The target was a chromate resistance protein from Rhodospirillales.

Target sequence: MDASPISPESLFAATLGFPGPQILDVRPDAAFATAEHALPHALRRDPESVAAWAGKLELHRPVVACCLHGHAASQEVSAALARRGLTAHYLEGGIEGWAALGLPLAPKPGRPSVWVTRARPKVDRVACPWLLRRFVDPDARILFIAPAEVTRVAETTGGTAFDIPGAPYTHEGEGCSFDAFLTRHRPDDPALALLARIIRGADTERPGLHPAAGGLFAAALGFSALIPDDHALLRHAFPLYDALYLWCRDLQQEVHRWSPAAPG

Starting nanobody, numbered sequentially along the chain: QVKLEESGGGLVQAGGSLRLSCAASGSTDDILIEGWFRQAPGKEREFVADINVGNDGTYYADSVKGRFTIYRDNYKNTVYLQMNSLKPEDTAVYYCNAIAAYEGELYWGQGTQVTVSS

Predicted structure:
């Protein structure tokens, strides 16, 4: 597959959808170091090291490489990503062209947050990274570590432990760890509140909390059994959480009934 | 990918010292922490020490605290374990370990033998 340009207008329209494209800031190091701004939600990725990070991108979302002018760096990176099977674009006119149209900018990406939890996620430890990457830090780094090592690794990395006893983000009362993340990061999102009820039902084996909880539980266990690599598991499970979030937000009123014909 | 290569193991008398080295190569920009584990014959692999590659913060197992020191050479992508006041119970194969920022990938070296004789 070959990479193709994307206009700033088309990219902006795509960012209004959920979950939107994966936006990569691939400016050479010297240009990035002096920059103040980037597109909102951009991921910093070194254009000289594509092989090191390309395989870690989400497969089901398009990727847009951005450099200052939309020339060599972004074109070369997007071409390399397209050869790896991703739906890849480069931003036509670069960040400069985007800014010239008055489209939104954010401070350039800083250091990614680090989050540490027990290996072999199923429900909570998939859902929490999902919330983080969709709503808090699109580049959140999740470390799946042996349970005995989680506290040490969190302390050594300066990261935040979650979903282990005593962690800052963990089960509290009748809530699961996702509830702690929701409360602290997005307390006022009604769609996330509904999704949290589904996740809580699945994670705490209380399917009566919402009819969808049993389905999520079954799918989560199936993904865990099917995919032994924890990060690949996230990449494959995230589309399910995206779909559930969209359903919670927009689709609950859609009805698909089947009724048998009345007896003749 | 990250490749880790240990060196510096050997035979030493009790009370002596050794310095282990772990050279990292490949995609090393992603490494968050490097450290050492050890495994004696018939026992489980156990944590020894680690260091944050960004700020040099360190963590030690209680069994080696005060005797072992972990540190980095900022220019060589190399982590060292200075082992002083060695005891026979420190005899083990010592493994270098790294945890990468992206996806928390774990990398292991091949191991280097440390033998402490009475």
């Amino acid at each position: 597959m070959d990479a193709s340009p994307i206009s700033p207008e088309s990219l902006f329209a795509a960012t209004l959808g959920f979950p939107g494209p994966q936006i990569l800031d691939v400016r050479p190091d010297a240009a990035f170091a002096t920059a103040e701004h980037a597109l909102p939600h951009a991921l910093r990725r070194d254009p000289e090291s594509v092989a090191a990070w390309a395989g870690k991108l989400e497969l089901h979302r398009p990727v847009v490489a951005c450099c200052l002018h939309g020339h060599a760096a972004s074109q070369e990176v997007s071409a390399a990503l397209a050869r790896r099977g991703l739906t890849a674009h480069y931003l036509e006119g670069g960040i400069e062209g985007w800014a010239a149209l008055g489209l939104p900018l954010a401070p350039k990406p800083g250091r990614p947050s680090v989050w540490v939890t027990r290996a072999r996620p199923k429900v909570d430890r998939v859902a929490c990274p999902w919330l983080l990457r969709r709503f808090v830090d699109p580049d959140a780094r999740i470390l799946f570590i042996a349970p005995a090592e989680v506290t040490r690794v969190a302390e050594t990395t300066g990261g935040t432990a979650f979903d282990i006893p005593g962690a800052p983000y963990t089960h509290e009362g009748e809530g699961c760890s996702f509830d702690a993340f929701l409360t602290r990061h997005r307390p006022d999102d009604p769609a996330l509140a509904l999704l949290a009820r589904i996740i809580r039902g699945a994670d705490t084996e209380r399917p009566g909390l919402h009819p969808a909880a049993g389905g999520l539980f079954a799918a989560a266990l199936g993904f865990s059994a099917l995919i032994p690599d924890d990060h690949a598991l996230l990449r494959h499970a995230f589309p399910l959480y995206d779909a559930l979030y969209l359903w919670c937000r927009d689709l609950q009123q859609e009805v698909h009934r089947w009724s048998p014909a009345a007896p003749g | 990918q990250v490749k880790l290569e240990e060196s510096g193991g050997g035979l030493v008398q009790a009370g002596g010292s050794l310095r282990l080295s772990c050279a990292a190569s490949g995609s090393t920009d992603d490494i968050l922490i490097e450290g050492w584990f050890r495994q004696a014959p018939g026992k489980e692999r156990e944590f020894v020490a680690d260091i944050n590659v960004g700020n040099d913060g360190t963590y030690y197992a209680d069994s080696v605290k005060g005797r072992f020191t972990i540190y980095r050479d900022n220019y060589k992508n190399t982590v060292y374990l200075q082992m002083n006041s060695l005891k026979p119970e420190d005899t083990a194969v010592y493994y270098c370990n790294a945890i990468a920022a992206y996806e928390g990938e774990l990398y292991w070296g091949q191991g280097t033998q440390v033998t402490v004789s009475s």

All structures and binding outcomes here were computed predictions, and none was measured in an assay.

## Variant 1: I99L, A101V, G104T

All three mutations were in the binder's CDR3. I99 rested against target L143 and V153, A101 grazed target R141 and L143, and G104 grazed target I142, L143 and H231. Compared with the starting parent sequence, the variant's predicted binding was judged worse, and it was dropped.

It could not be placed reliably on the target, so the contacts did not explain the loss or single out a mutation.

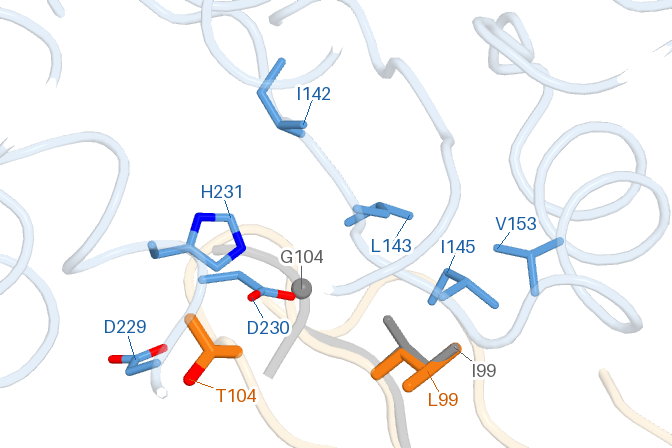
Binder G104T and I99L overlaid on the parent's pose near target I142, L143, V153 and H231, with old side chains gray, new ones orange and target residues blue. Here and below, any dashes link polar atoms that lie close in one sampled model; the description keeps to bonds found in a majority of the models.

## Variant 2: G57V, A100G

G57 in CDR2 lightly touched target T156, and A100 in CDR3 lightly touched target L143. With these mutations the modelled interface became stronger, and both entered the parent sequence.

The new V57 brushed target E155 as well as T156, while binder G100 kept its marginal contact. Valine may have covered more of the target helix, or glycine may have let CDR3 relax, but such small contact changes settled neither idea.

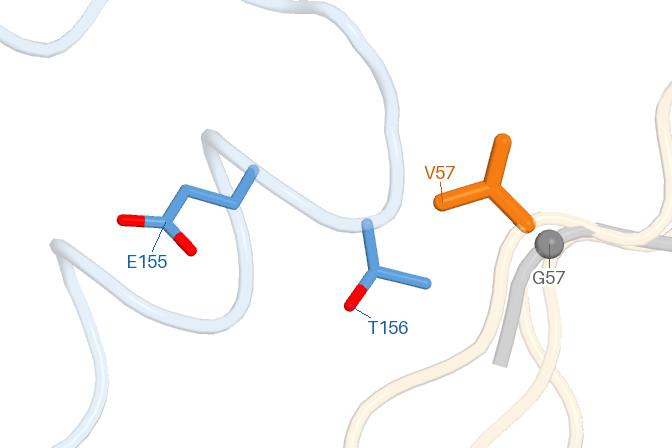
Binder G57V beside target E155 and T156.

## Variant 3: Y102S, E103D

In CDR3, Y102 lay against target K56 and R141. Its neighbor E103 contacted target K56 and H231, made a backbone hydrogen bond to H231, and formed a salt bridge with target R235, despite sitting near the target's acidic D229. For the binder carrying both mutations, predicted association was disfavored relative to the parent sequence, which stayed in place.

No dependable binding geometry emerged. Serine removed the aromatic surface and aspartate shortened the acid's reach by one carbon, so either could have loosened the hold on this basic patch.

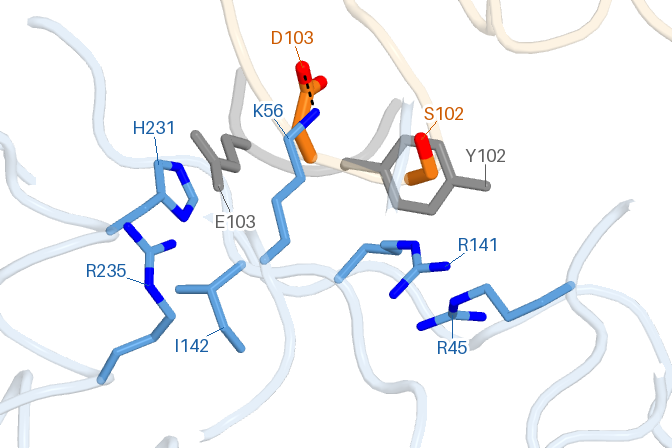
Binder Y102S and E103D among target K56, R141, H231 and R235.

## Variant 4: I33W, Y102F

I33 in CDR1 nestled against target T156 and T157, and binder Y102 leaned on target K56 and R141. Predicted affinity was greatly diminished versus the parent sequence, and neither mutation was kept.

The variant's position on the target was uncertain. Tryptophan may have been too bulky beside the two threonines, although a cost from losing the tyrosine hydroxyl could not be excluded.

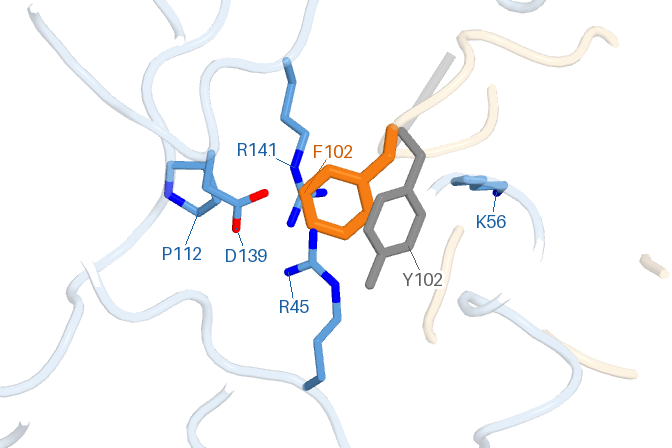
Binder Y102F overlaid on the parent's pose near target R45, K56 and R141.

## Variant 5: I33N, Y59R, G100I

This variant changed every CDR. Binder I33 contacted target T156 and T157, Y59 in CDR2 lay along target R152 and E155, and G100 in CDR3 skimmed target L143. Put simply, the binder was expected to stick far less tightly, so the parent sequence stood.

There was no trustworthy complex to inspect. Plausible costs included a polar asparagine at a hydrophobic contact, a positive charge facing target R152, and a branched side chain crowding CDR3.

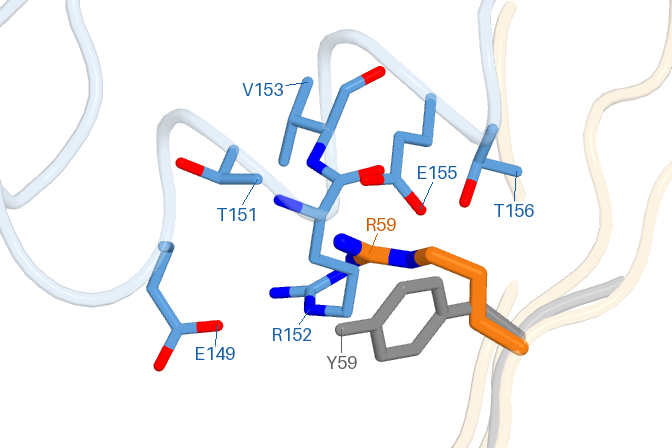
Binder Y59R overlaid on the parent's pose near target R152, E155 and T156.

## Variant 6: I99L, E105R

Within CDR3, I99 touched target V153 and E105 formed a salt bridge with target K56. Honestly, this mutant looked like a step backward in the prediction, and it was set aside.

Its binding mode was unresolved. Reversing the charge would have broken the pairing with target K56, which may have mattered in this parent, but that effect was not separated from the leucine's.

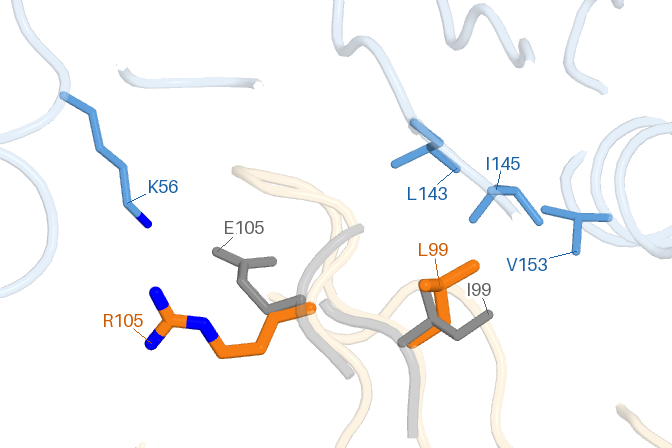
Binder I99L and E105R with target K56, L143 and V153.

## Variant 7: G54D, I99L, L106H

Neither G54 in CDR2 nor L106 in CDR3 had a persistent target contact, while binder I99 sat against target V153. Set against the parent sequence, the variant's computed binding was judged far better, and all three mutations were carried forward.

The new D54 lay against R111 in a target loop and formed a salt bridge with it. Binder L99 kept the contact with target V153, and binder H106 just reached target E149. The added charge pair seemed the likeliest source of the gain, though it was not tested alone. I99L had now appeared on both sides of the ledger, which suggested that its companions mattered more.

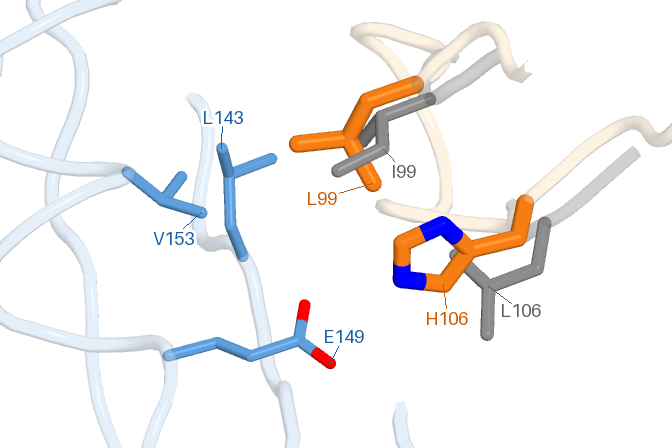
Binder I99L and L106H near target L143, E149 and V153.

## Variant 8: L32I, Y59R, Y102H

L32 in CDR1 was tucked against target V114, L143 and T157. Binder Y59 covered target R152 and E155, and binder Y102 covered target K56 and R141. Under these mutations the predicted interface became much weaker, and none was retained.

No clear docking arrangement came out. As in variant 5, arginine may have been repelled by target R152. Histidine also offered a smaller ring than tyrosine, and isoleucine's branching could have disturbed the CDR1 fit.

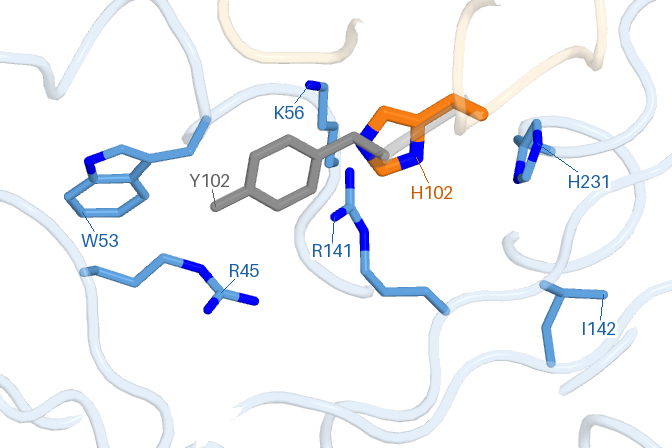
Binder Y102H among target R45, W53, K56 and R141.

## Variant 9: I33L, Y102R

Binder I33 sat on target T156 and T157, and the binder's Y102 ring met target K56 and R141. The variant's modelled association was less favorable than that of the parent sequence, so it was discarded.

The new L33 kept both threonine contacts and added target V153. Binder R102, however, lost the ring's packing and put a positive charge close to target R45 and R141. That made the arginine the more likely culprit, since a neutral aromatic ring can lie against basic side chains without repelling them.

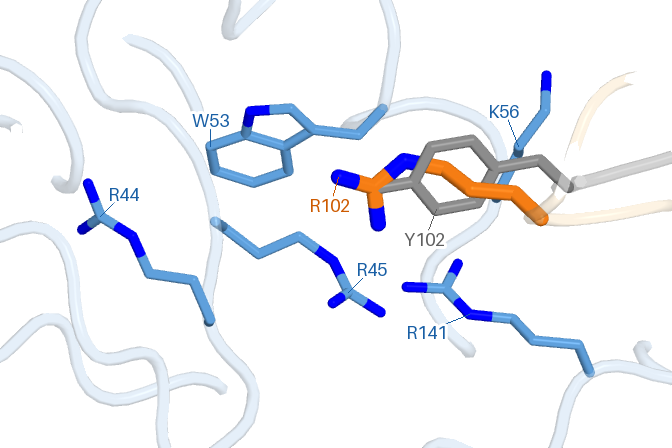
Binder Y102R near target R45, K56 and R141.

## Variant 10: L99F, A101M, Y102A

Along CDR3, L99 contacted target V153, A101 only grazed target R141, and Y102 pressed against target K56 and R141. In plain terms, the binder was predicted to hold on much less tightly, and the parent sequence was unchanged.

The complex could not be modelled with confidence. Alanine presumably gave up the tyrosine's packing, while phenylalanine and methionine may have added more bulk than the loop could accommodate.

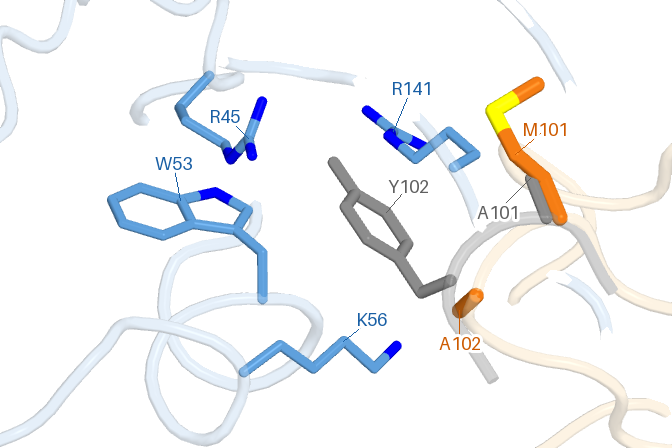
Binder Y102A and A101M with target R45, W53, K56 and R141.

## Variant 11: A101V, G104T, E105R

In this parent's CDR3, A101 skimmed target R141, G104 skimmed target L143, and E105 no longer had a steady partner. Frankly, the mutant looked like an improvement in predicted binding, and it became the parent sequence.

The new V101 and T104 both packed against target L143. T104 also hydrogen bonded to the backbone of target I142 and F144, and to target H231 through both backbone and side chain. Binder R105 made no lasting contact. Elsewhere, binder D30 gained a salt bridge with target R141, and binder Y102 a hydrogen bond to target R45. In exchange, binder L32 left target L143, and binder E103 lost its backbone bond to target H231.

Threonine probably suited this target strand because its hydroxyl could satisfy exposed backbone groups while its methyl group packed. Yet A101V and G104T had fared worse in variant 1, as had E105R in variant 6, so their value apparently depended on the surrounding sequence.

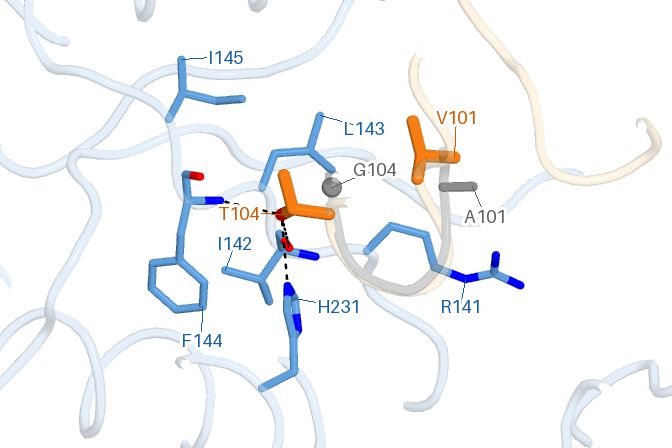
Binder G104T and A101V beside target I142, L143, F144 and H231.

## Variant 12: Y59S, T104M

Binder Y59 rested on target R152 and E155, while binder T104 touched target L143 and hydrogen bonded to target I142, F144 and H231. Computed affinity fell far below that of the parent sequence, and the variant was rejected.

It had no well-defined placement. Methionine lacked threonine's hydroxyl and needed more room, while serine could not replace the tyrosine's broad face, so two separate patches may have suffered together.

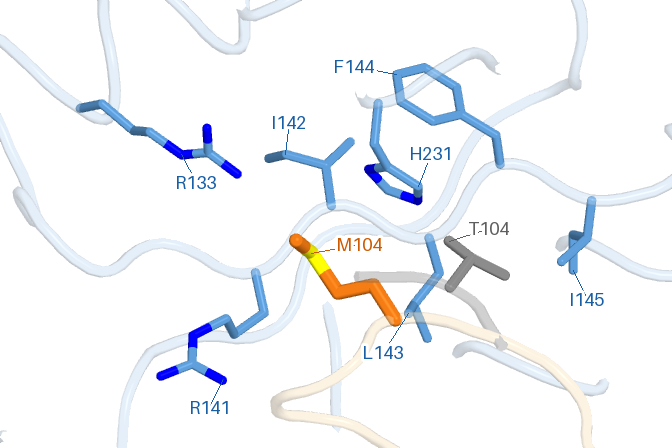
Binder T104M near target I142, L143, F144 and H231.

## Variant 13: D54Y, Y102R, E103G

Binder D54 paired with target R111. Binder Y102 now contacted target R45, W53, K56 and R141, with a hydrogen bond to R45, and binder E103 touched target K56 and H231 while pairing with R235. Simply put, these mutations were expected to loosen the binder's grip greatly, and they were left behind.

No reliable structure of the complex resulted. Removing two salt-bridging acids and adding an arginine probably made the binder a poor electrostatic match for this basic surface.

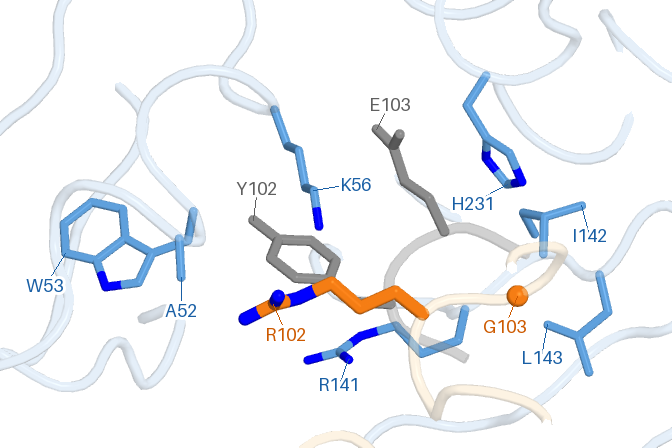
Binder Y102R and E103G overlaid on the parent's pose near target W53, K56, R141 and H231.

## Variant 14: D54G, G100A, Y102R

Two mutations restored starting residues: binder D54 had been paired with target R111, and binder G100 had brushed target L143. The third replaced binder Y102 amid target R45, W53, K56 and R141. On balance, the mutant looked like a step back in modelled binding, and the parent sequence remained.

Binder G54 lost the salt bridge, while binder A100 still only brushed target L143. The new R102 packed against target K56 and R141 but sat close to the like charges of R45 and R141. Lost attraction and added repulsion could both have contributed.

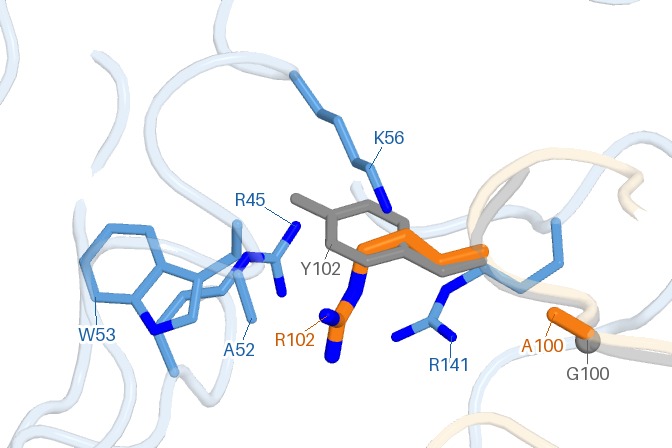
Binder Y102R and G100A with target R45, W53, K56 and R141.

## Variant 15: V101Q, T104M

In CDR3, V101 and T104 both lay against target L143, and T104 hydrogen bonded to target I142, F144 and H231. Against the parent sequence, predicted binding was judged far worse, and neither mutation was adopted.

The variant could not be positioned with any certainty. Both variants containing T104M had fared very poorly, which pointed toward the lost threonine, although here a polar glutamine beside target L143 may also have hurt.

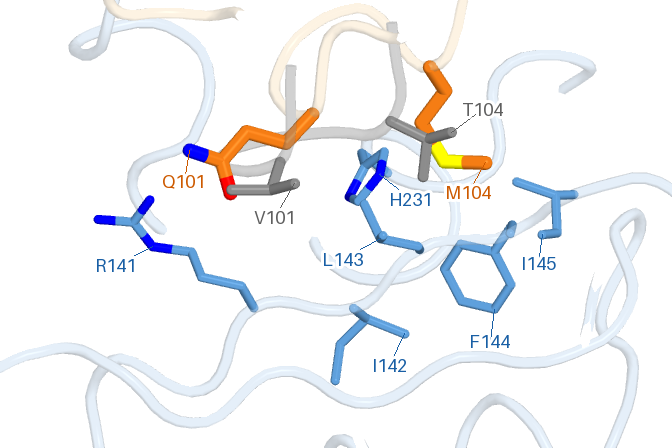
Binder T104M and V101Q beside target I142, L143, F144 and H231.

## The final design and what the predictions favored

The best design was variant 11, which differed from the start by G54D, G57V, I99L, A100G, A101V, G104T, E105R and L106H. Its predicted binding was far better than the starting nanobody's, and its interface was modelled with confidence.

Final sequence: QVKLEESGGGLVQAGGSLRLSCAASGSTDDILIEGWFRQAPGKEREFVADINVDNDVTYYADSVKGRFTIYRDNYKNTVYLQMNSLKPEDTAVYYCNALGVYETRHYWGQGTQVTVSS

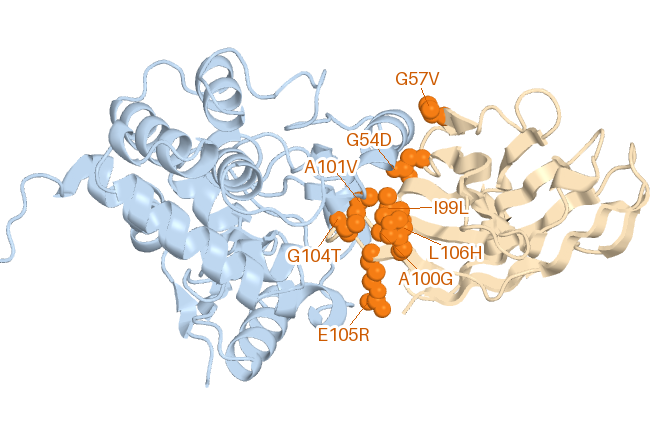
The final complex, with the target pale blue, the binder pale orange and side chains that differ from the start as orange spheres.

The predictions favored acidic binder residues facing the target's arginines: D30 with target R141, D50 with target R152, D54 with target R111, and E103 with target R235. Along the target helix spanning R152 to T157, the binder packed with aliphatic L32 and I33 and aromatic F47 and Y59, while its D50 and N52 hydrogen bonded to target T156. In CDR3, the favored arrangement was a compact hydrophobic V101 on target L143, a tyrosine at 102 among target R45, W53, K56 and R141, and a small hydroxyl-bearing T104 bonded to the target strand and H231.

Because the mutations always came in groups, the lessons for single positions remained inferences. With that caveat, the predictions argued against arginine at binder positions 59 and 102, trimming either of those tyrosines, shortening E103 or removing D54. They also disfavored a very bulky or polar residue at binder position 33, and long side chains at 101 or 104, where compact ones fitted against the target strand.